Minibinder mutations against growth inhibitor PemK

The target was growth inhibitor PemK from Alphaproteobacteria.

Target sequence: MNYSYLWEYEYVKGRDEGIKDRPVAVVLVTQTKDGIDQVHVVPMTTKPPARDQLAIEVPDAVRRDLGLSGDRSWIVITEWNRFAWPGYDIRPVPGREPSVSYGYLPASFFRRVRDAIVSAGIGRPINRD

Starting binder: QRIRFVGIVIFQPSGRSSPSARLFRELMDAMLKVVRNAPDDEDDDAVDEKMIKAMKKVEKAAQ

This is the structural model for those sequences.
Amino acid sequence: MNYSYLWEYEYVKGRDEGIKDRPVAVVLVTQTKDGIDQVHVVPMTTKPPARDQLAIEVPDAVRRDLGLSGDRSWIVITEWNRFAWPGYDIRPVPGREPSVSYGYLPASFFRRVRDAIVSAGIGRPINRD
Amino acid sequence: QRIRFVGIVIFQPSGRSSPSARLFRELMDAMLKVVRNAPDDEDDDAVDEKMIKAMKKVEKAAQ
């Protein structure tokens, strides 16, 4: 159950050379009563969302500031993933040097993303009980 | 339980940058430290600004 969306998901699929890189947005941090941080991520894509996906389009100015390729980008909130931090799941894929860069969502755009997550009921932590 | 929305984008793999897994872990640690220490009534935008500043400090120190 616990895996890194950034690394392990792509590696487990066995398509590391053929899988398109997907940036992720960290949209929510929760903390268990044991004090373990849970990091919630959603992917970004240049493909228009499918019928069964909920997505928020990234404004052109934000897309350019983040250095995203293509003409249009979306944050797909129905492809939600969660992992514990610190996590043991973040490690280099064999034969590939790990690399990281980051950016941030401007407050006005992030508010739209947050409101969409809340409205869809997706942002609530999973209750194991 | 503390719940905090954040607006941080992480690119992986980037091909243009070669930050180590250590740098990624340090960036996440810096972000989460700000979230843990923020007062419950602090505005989300203010917390986001603190997170970005902390992450930029980590990145600059790694150069």

All structures and binding effects here are a prediction model's best estimates, and none was measured.

Round 1. The modeled complex suggested that R16M with A21L tightened binding relative to the starting design. Neither of the binder's original residues had touched the target consistently. Met16, in a loop, formed a backbone hydrogen bond with target Val93, while Leu21, in the first helix, settled against target Ile90, Arg91 and Pro92. Leucine plausibly reached a largely nonpolar patch that alanine was too short to cover, though the two effects could not be separated. Both mutations were carried forward in what became the current lead.

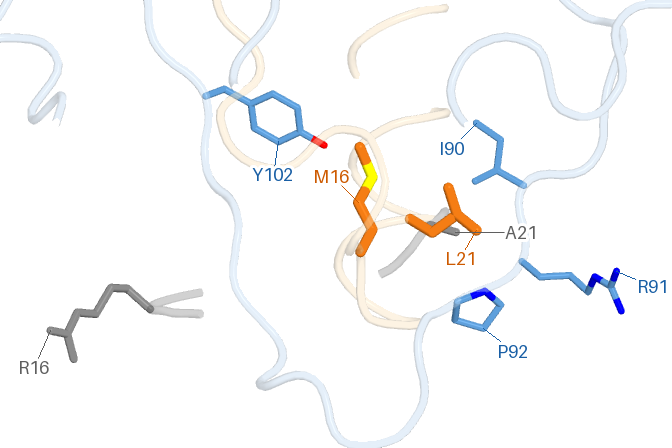
R16M and A21L near target Ile90, Arg91 and Pro92, with the old binder laid onto the new pose, old side chains gray, new ones orange and target residues blue. Here and below, any dashes link polar atoms that lie close in one sampled model; the discussion ignores those that don't recur across predictions.

Round 2. My read on I8A with V9T was a probable large loss in affinity against the current lead. In the binder's second strand, Ile8 had made a backbone hydrogen bond with target Val26, and Val9 had nestled among target Met44, Leu66, Gly103 and Leu105. The variant could not be placed reliably. Shortening one side chain and putting a hydroxyl into a greasy site may both have weakened the strand's hold.

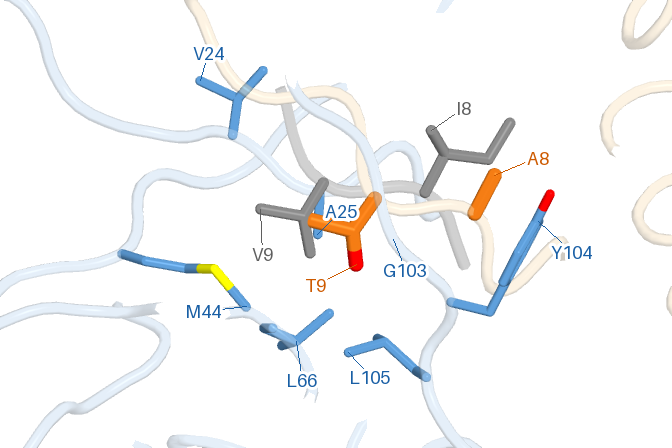
I8A and V9T with target Val24, Met44, Leu66, Tyr104 and Leu105.

Round 3. In silico, the affinity of the Q12L and F24Y variant declined relative to the current lead. Binder loop residue 12 left target Asp21 for a backbone hydrogen bond with Arg22 and contact with Val24. In the first helix, Tyr24 kept phenylalanine's contact with target Trp85 but exchanged Tyr102 for Val100. The binder's Pro13, Ser14 and Gly15 all lost interactions, so a disturbed loop may have outweighed the new contacts.

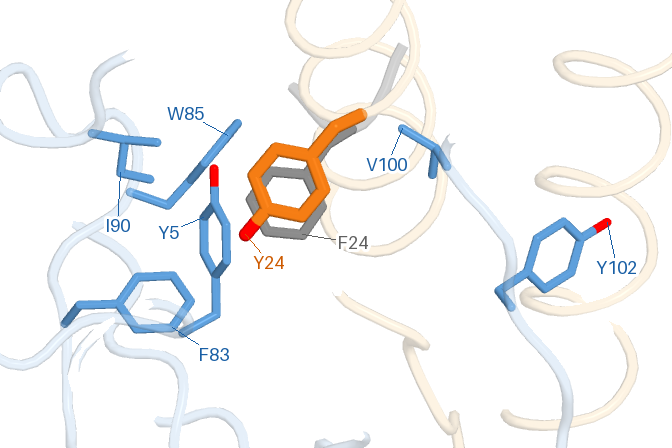
F24Y with target Phe83, Trp85, Val100 and Tyr102.

Round 4. The model suggested that Q12E with L23A loosened binding compared with the current lead. Binder Glu12 hydrogen-bonded to the backbone of target Ser99 instead of resting against Asp21, whose like charge may have repelled it. Binder position 23 had no lasting target contact before or after. Farther away, binder Asp44 and Asp45 stopped packing against target Phe110 and Arg111.

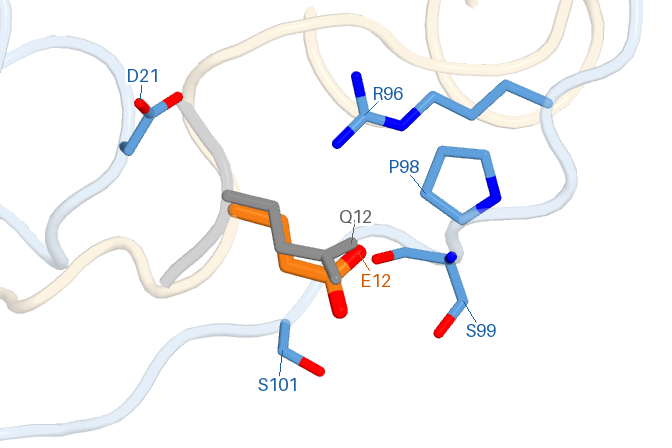
Q12E with target Asp21, Arg96, Pro98 and Ser99.

Round 5. I read L23Q with D45S as a likely drop in affinity. Asp45, in the binder's second helix, had formed a salt bridge with target Arg111, whereas the short, neutral serine made no steady contact. Binder position 23 again stayed clear of the target. The missing charge pair was the simplest explanation, although an indirect effect of Gln23 remained possible.

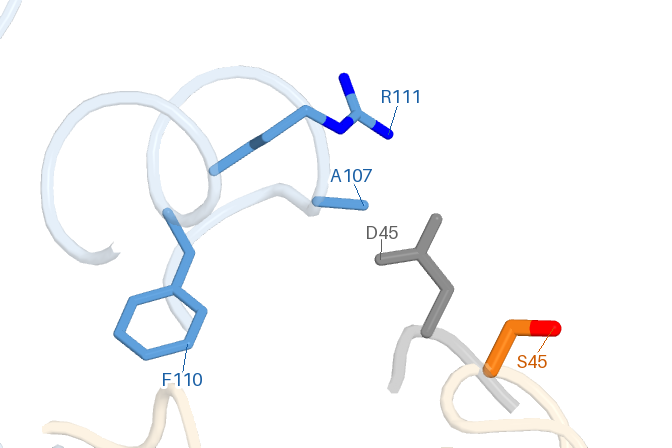
D45S with target Ala107, Phe110 and Arg111.

Round 6. Computed affinity for I10L with F11N fell below that of the current lead, and the model found no trustworthy arrangement for the complex. Binder Ile10 had touched target Val24, Val26 and Tyr102, while Phe11 had covered Leu66, Leu68 and the stretch from Ser101 to Gly103. Both had also made backbone hydrogen bonds to the target. Losing either isoleucine's strand-favoring branched shape or the aromatic ring could have mattered, and this round could not say which.

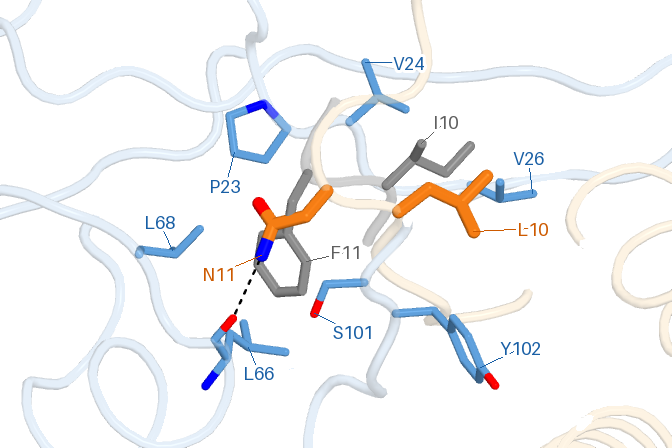
I10L and F11N with target Val24, Val26, Leu66, Leu68 and Tyr102.

Round 7. The modeled complex pointed to I3E with F11N binding more tightly than the current lead. Glu3, in the binder's first strand, stayed against target Thr30 but gave up Leu28. Binder Asn11 lost the ring's packing and kept the backbone hydrogen bond to target Ser101. These contacts did not explain the gain. The ring was evidently dispensable here, which made I10L the likelier problem in round 6, unless Glu3 was compensating. Both mutations joined the current lead.

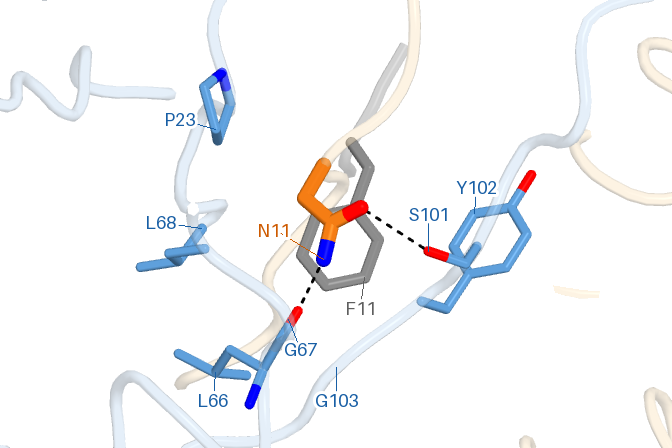
F11N with target Leu66, Gly67, Leu68 and Ser101.

Round 8. My reading of P13G with I52Q was a probable steep loss in affinity. Binder Pro13 had only grazed target Asp21, and glycine added a backbone hydrogen bond with Ser99, while neighboring binder Ser14 lost target Trp7. Gln52, in the second helix, still lay against target Tyr104. The cost may have come from a more flexible loop, a more polar partner for the tyrosine ring, or both.

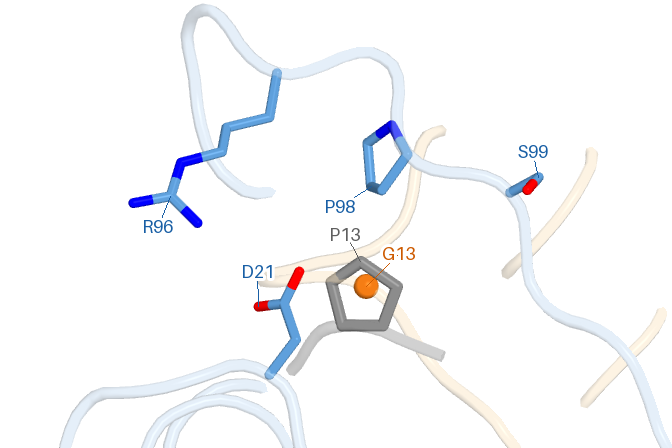
P13G with target Asp21, Arg96, Pro98 and Ser99.

Round 9. In silico, the I8V and S18R variant's affinity dropped far below the current lead's. Binder Ile8 had leaned on target Tyr104 and paired with the backbone of Val26, while Ser18, in the first helix, had just brushed target Pro92. No dependable complex emerged. As in round 2, position 8 had been shortened, hinting that isoleucine's full bulk mattered, but the large, charged Arg18 could also have been responsible.

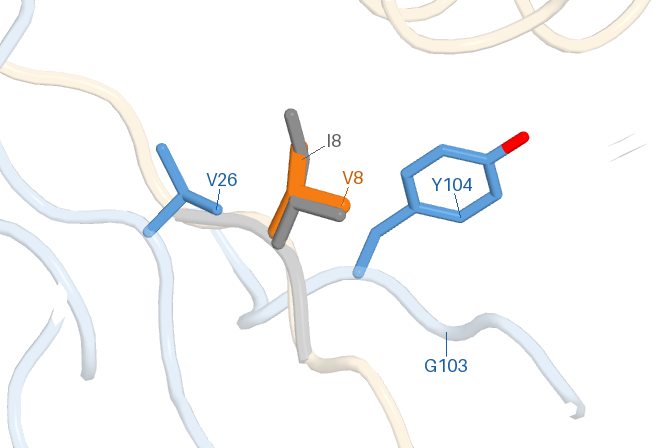
I8V with target Val26, Gly103 and Tyr104.

Round 10. The prediction for Q12R with P13H was much looser binding. In the current lead, binder Gln12 hydrogen-bonded to the backbone of target Ser99, but arginine only skimmed that residue and others nearby. His13 made a backbone hydrogen bond to Ser99, as Gly13 had, while the binder's Phe5, Val9 and Ile10 each lost packing. Proline's rigidity may have been worth more than that bond.

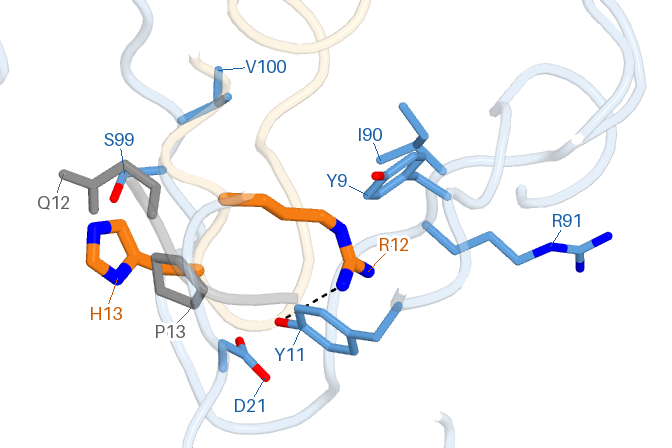
Q12R and P13H with target Asp21, Ser99 and Val100.

Round 11. I judged R2H with G15F a probable major loss in affinity. Binder His2 preserved the backbone hydrogen bond to target Gln31. Phe15 pressed against target Trp7, Ile90 and Val93, where the loop's glycine had made only faint contact. However, binder Phe5 lost target Ile117 and Val118, and binder Ile8 lost Tyr104. Accommodating the ring may have pulled the strands from their nonpolar sites.

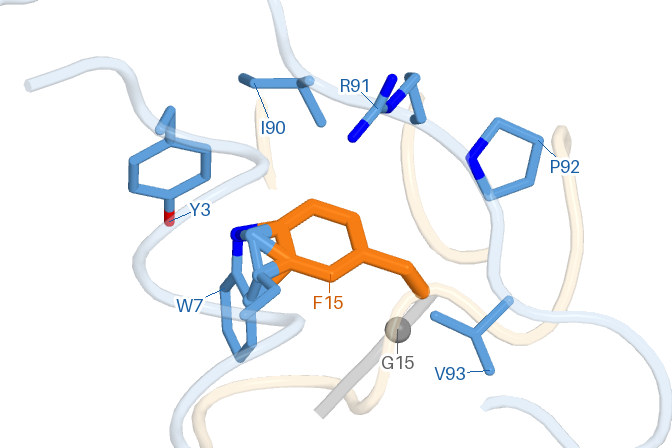
G15F with target Trp7, Ile90, Pro92 and Val93.

Round 12. Computed affinity for the D48H and M55N variant improved greatly over the current lead. In the binder's second helix, His48 retained aspartate's contact with target Phe110 and added a hydrogen bond to the backbone of Leu105. Histidine, an aromatic hydrogen-bond donor, plausibly suited that site better than a carboxylate. Asn55 touched target Tyr104 as methionine had. Binder Glu3 also reached target Arg124, and binder Asn11 bonded to the backbone of Gly67. Neither mutation could be credited alone, and both were kept.

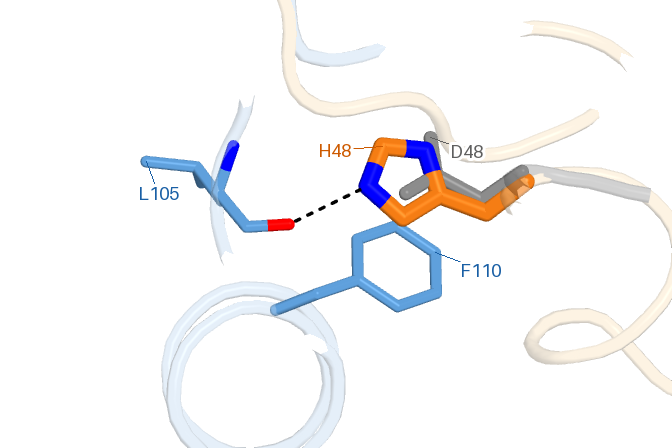
D48H with target Leu105 and Phe110.

Round 13. The modeled complex indicated that S14R with E59K loosened binding relative to the current lead. Binder Arg14 formed a salt bridge with target Asp21, which serine had scarcely reached. In the second helix, Glu59's hydrogen bond to target Tyr104 gave way to one from lysine to the backbone of Tyr102. Binder Val9, Ile10 and Met16 lost contacts too, and the new salt bridge apparently did not cover these costs.

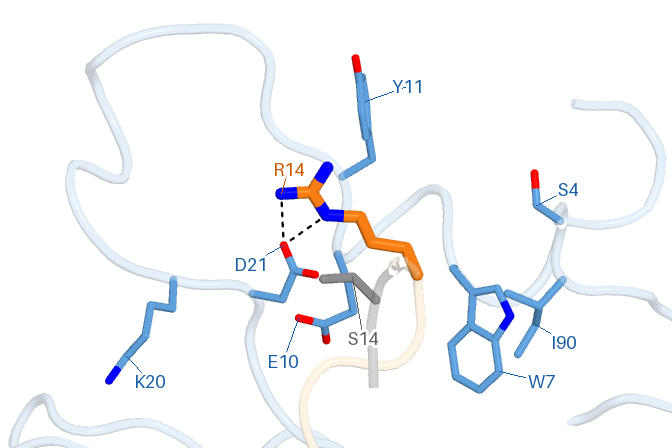
S14R with target Trp7, Glu10, Lys20 and Asp21.

Round 14. My read on V6L with E59K was probably a large fall in affinity. Leu6, between the binder's strands, kept valine's contacts with target Val26 and Val27 and extended to Val29. Binder Lys59 again traded target Tyr104 for the Tyr102 backbone, and binder Glu3, Ile8 and Val9 lost packing. A second predicted decline involving E59K suggested that glutamate helped hold the helix against Tyr104.

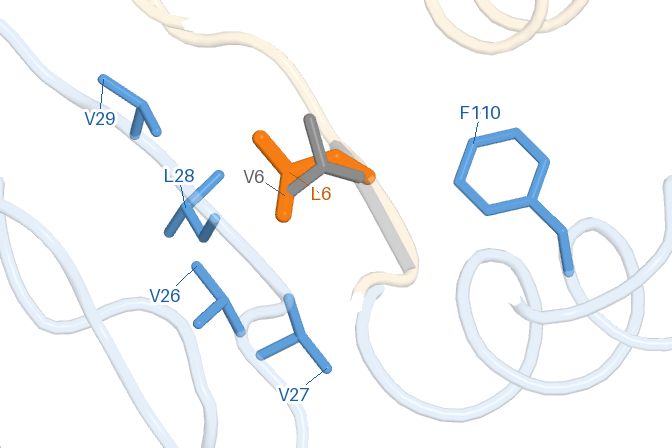
V6L with target Val26, Val27, Leu28 and Val29.

Round 15. In silico, Q12L with S14R left affinity far below the current lead's. Binder Gln12 by now only grazed the target around Ser99, whereas leucine lay against Trp7 and Val24 and paired with the backbone of Arg22. Binder Arg14 bonded to target Asp21 through backbone, without a salt bridge. Binder Ile10 lost target Val24 and Asn11 lost its bond to Gly67, so leucine may have displaced its neighbors, much as in round 3.

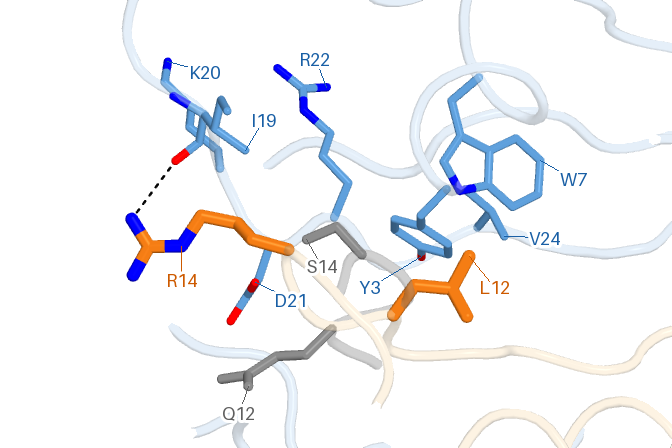
Q12L and S14R with target Trp7, Asp21, Arg22 and Val24.

Round 16. The model suggested that L27Q with H48L greatly weakened binding. Gln27, in the binder's first helix, remained against target Tyr102 but offered a more polar surface. Binder Leu48 shifted to target Tyr104, abandoning both Phe110 and the hydrogen bond to Leu105. This fitted the idea that position 48 benefited from hydrogen bonding as well as bulk, although Gln27 may have shared the cost.

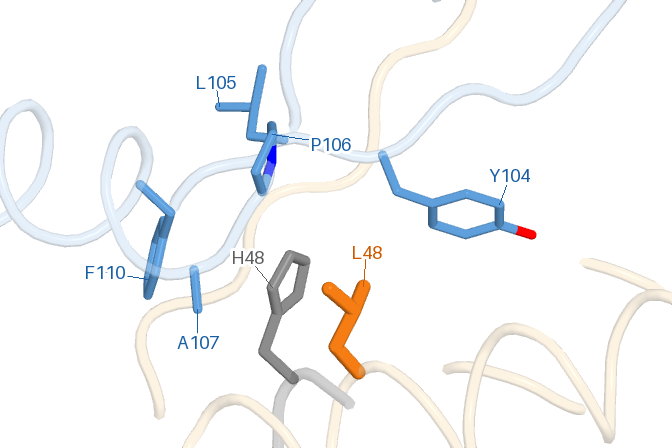
H48L with target Tyr104, Leu105 and Phe110.

Round 17. I read V6L with F24Y as probably making no real difference to affinity. Binder Leu6 kept the backbone bond to target Val27 and touched Val26 and Val29. Binder Tyr24 held target Trp85 but lost Trp7. Unless their effects canceled, both mutations were tolerable, pointing toward Q12L in round 3 and E59K in round 14 as the costlier partners. The current lead stayed unchanged.

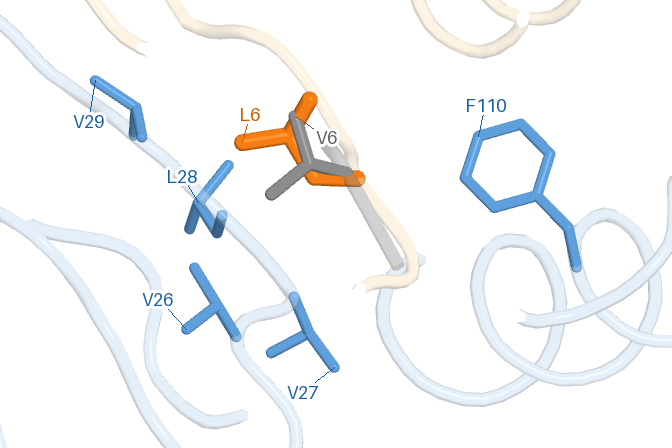
V6L with target Val26, Val27, Val29 and Phe110.

The best design came from round 12. It carried I3E, F11N, R16M, A21L, D48H and M55N, had a confidently modeled interface, and was predicted to bind far better than the start.

Final binder: QRERFVGIVINQPSGMSSPSLRLFRELMDAMLKVVRNAPDDEDDDAVHEKMIKANKKVEKAAQ

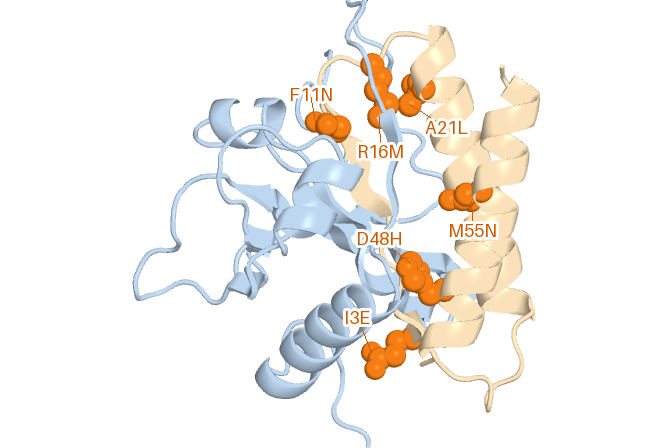
The whole final complex, with the target pale blue, the binder pale orange and side chains that differ from the start as orange spheres.

Overall, the predictions favored a binder whose strands paired backbone to backbone with the target along Val24 to Gln31 and Ser101 to Leu105. Nonpolar side chains filled out that pairing: binder Phe5 against target Leu28, Phe110, Ile117 and Val118, and binder Ile8, Val9 and Ile10 against target Val24, Val26, Met44, Leu66, Tyr102 and Tyr104. Binder position 11 could be polar, and position 6 appeared to accept leucine.

Around that core, the models favored leucine at binder position 21 for target Ile90 to Pro92, and an aromatic at position 24 beside binder Met28 and Leu32 to cover target Trp85. Histidine at position 48 served both target Phe110 and the Leu105 backbone. Acidic residues at binder positions 3, 44 and 45 met target Arg124, Arg114 and Arg111, while binder Arg36 paired with target Asp37 and binder Glu59 bonded to target Tyr104.

The predictions argued against altering binder positions 8 to 10, removing the acids at 45 or 59, putting leucine at 48, or changing the loop from Gln12 to Gly15, where new local contacts repeatedly came with losses elsewhere. Because every round changed two residues, these preferences for individual positions remained inferences.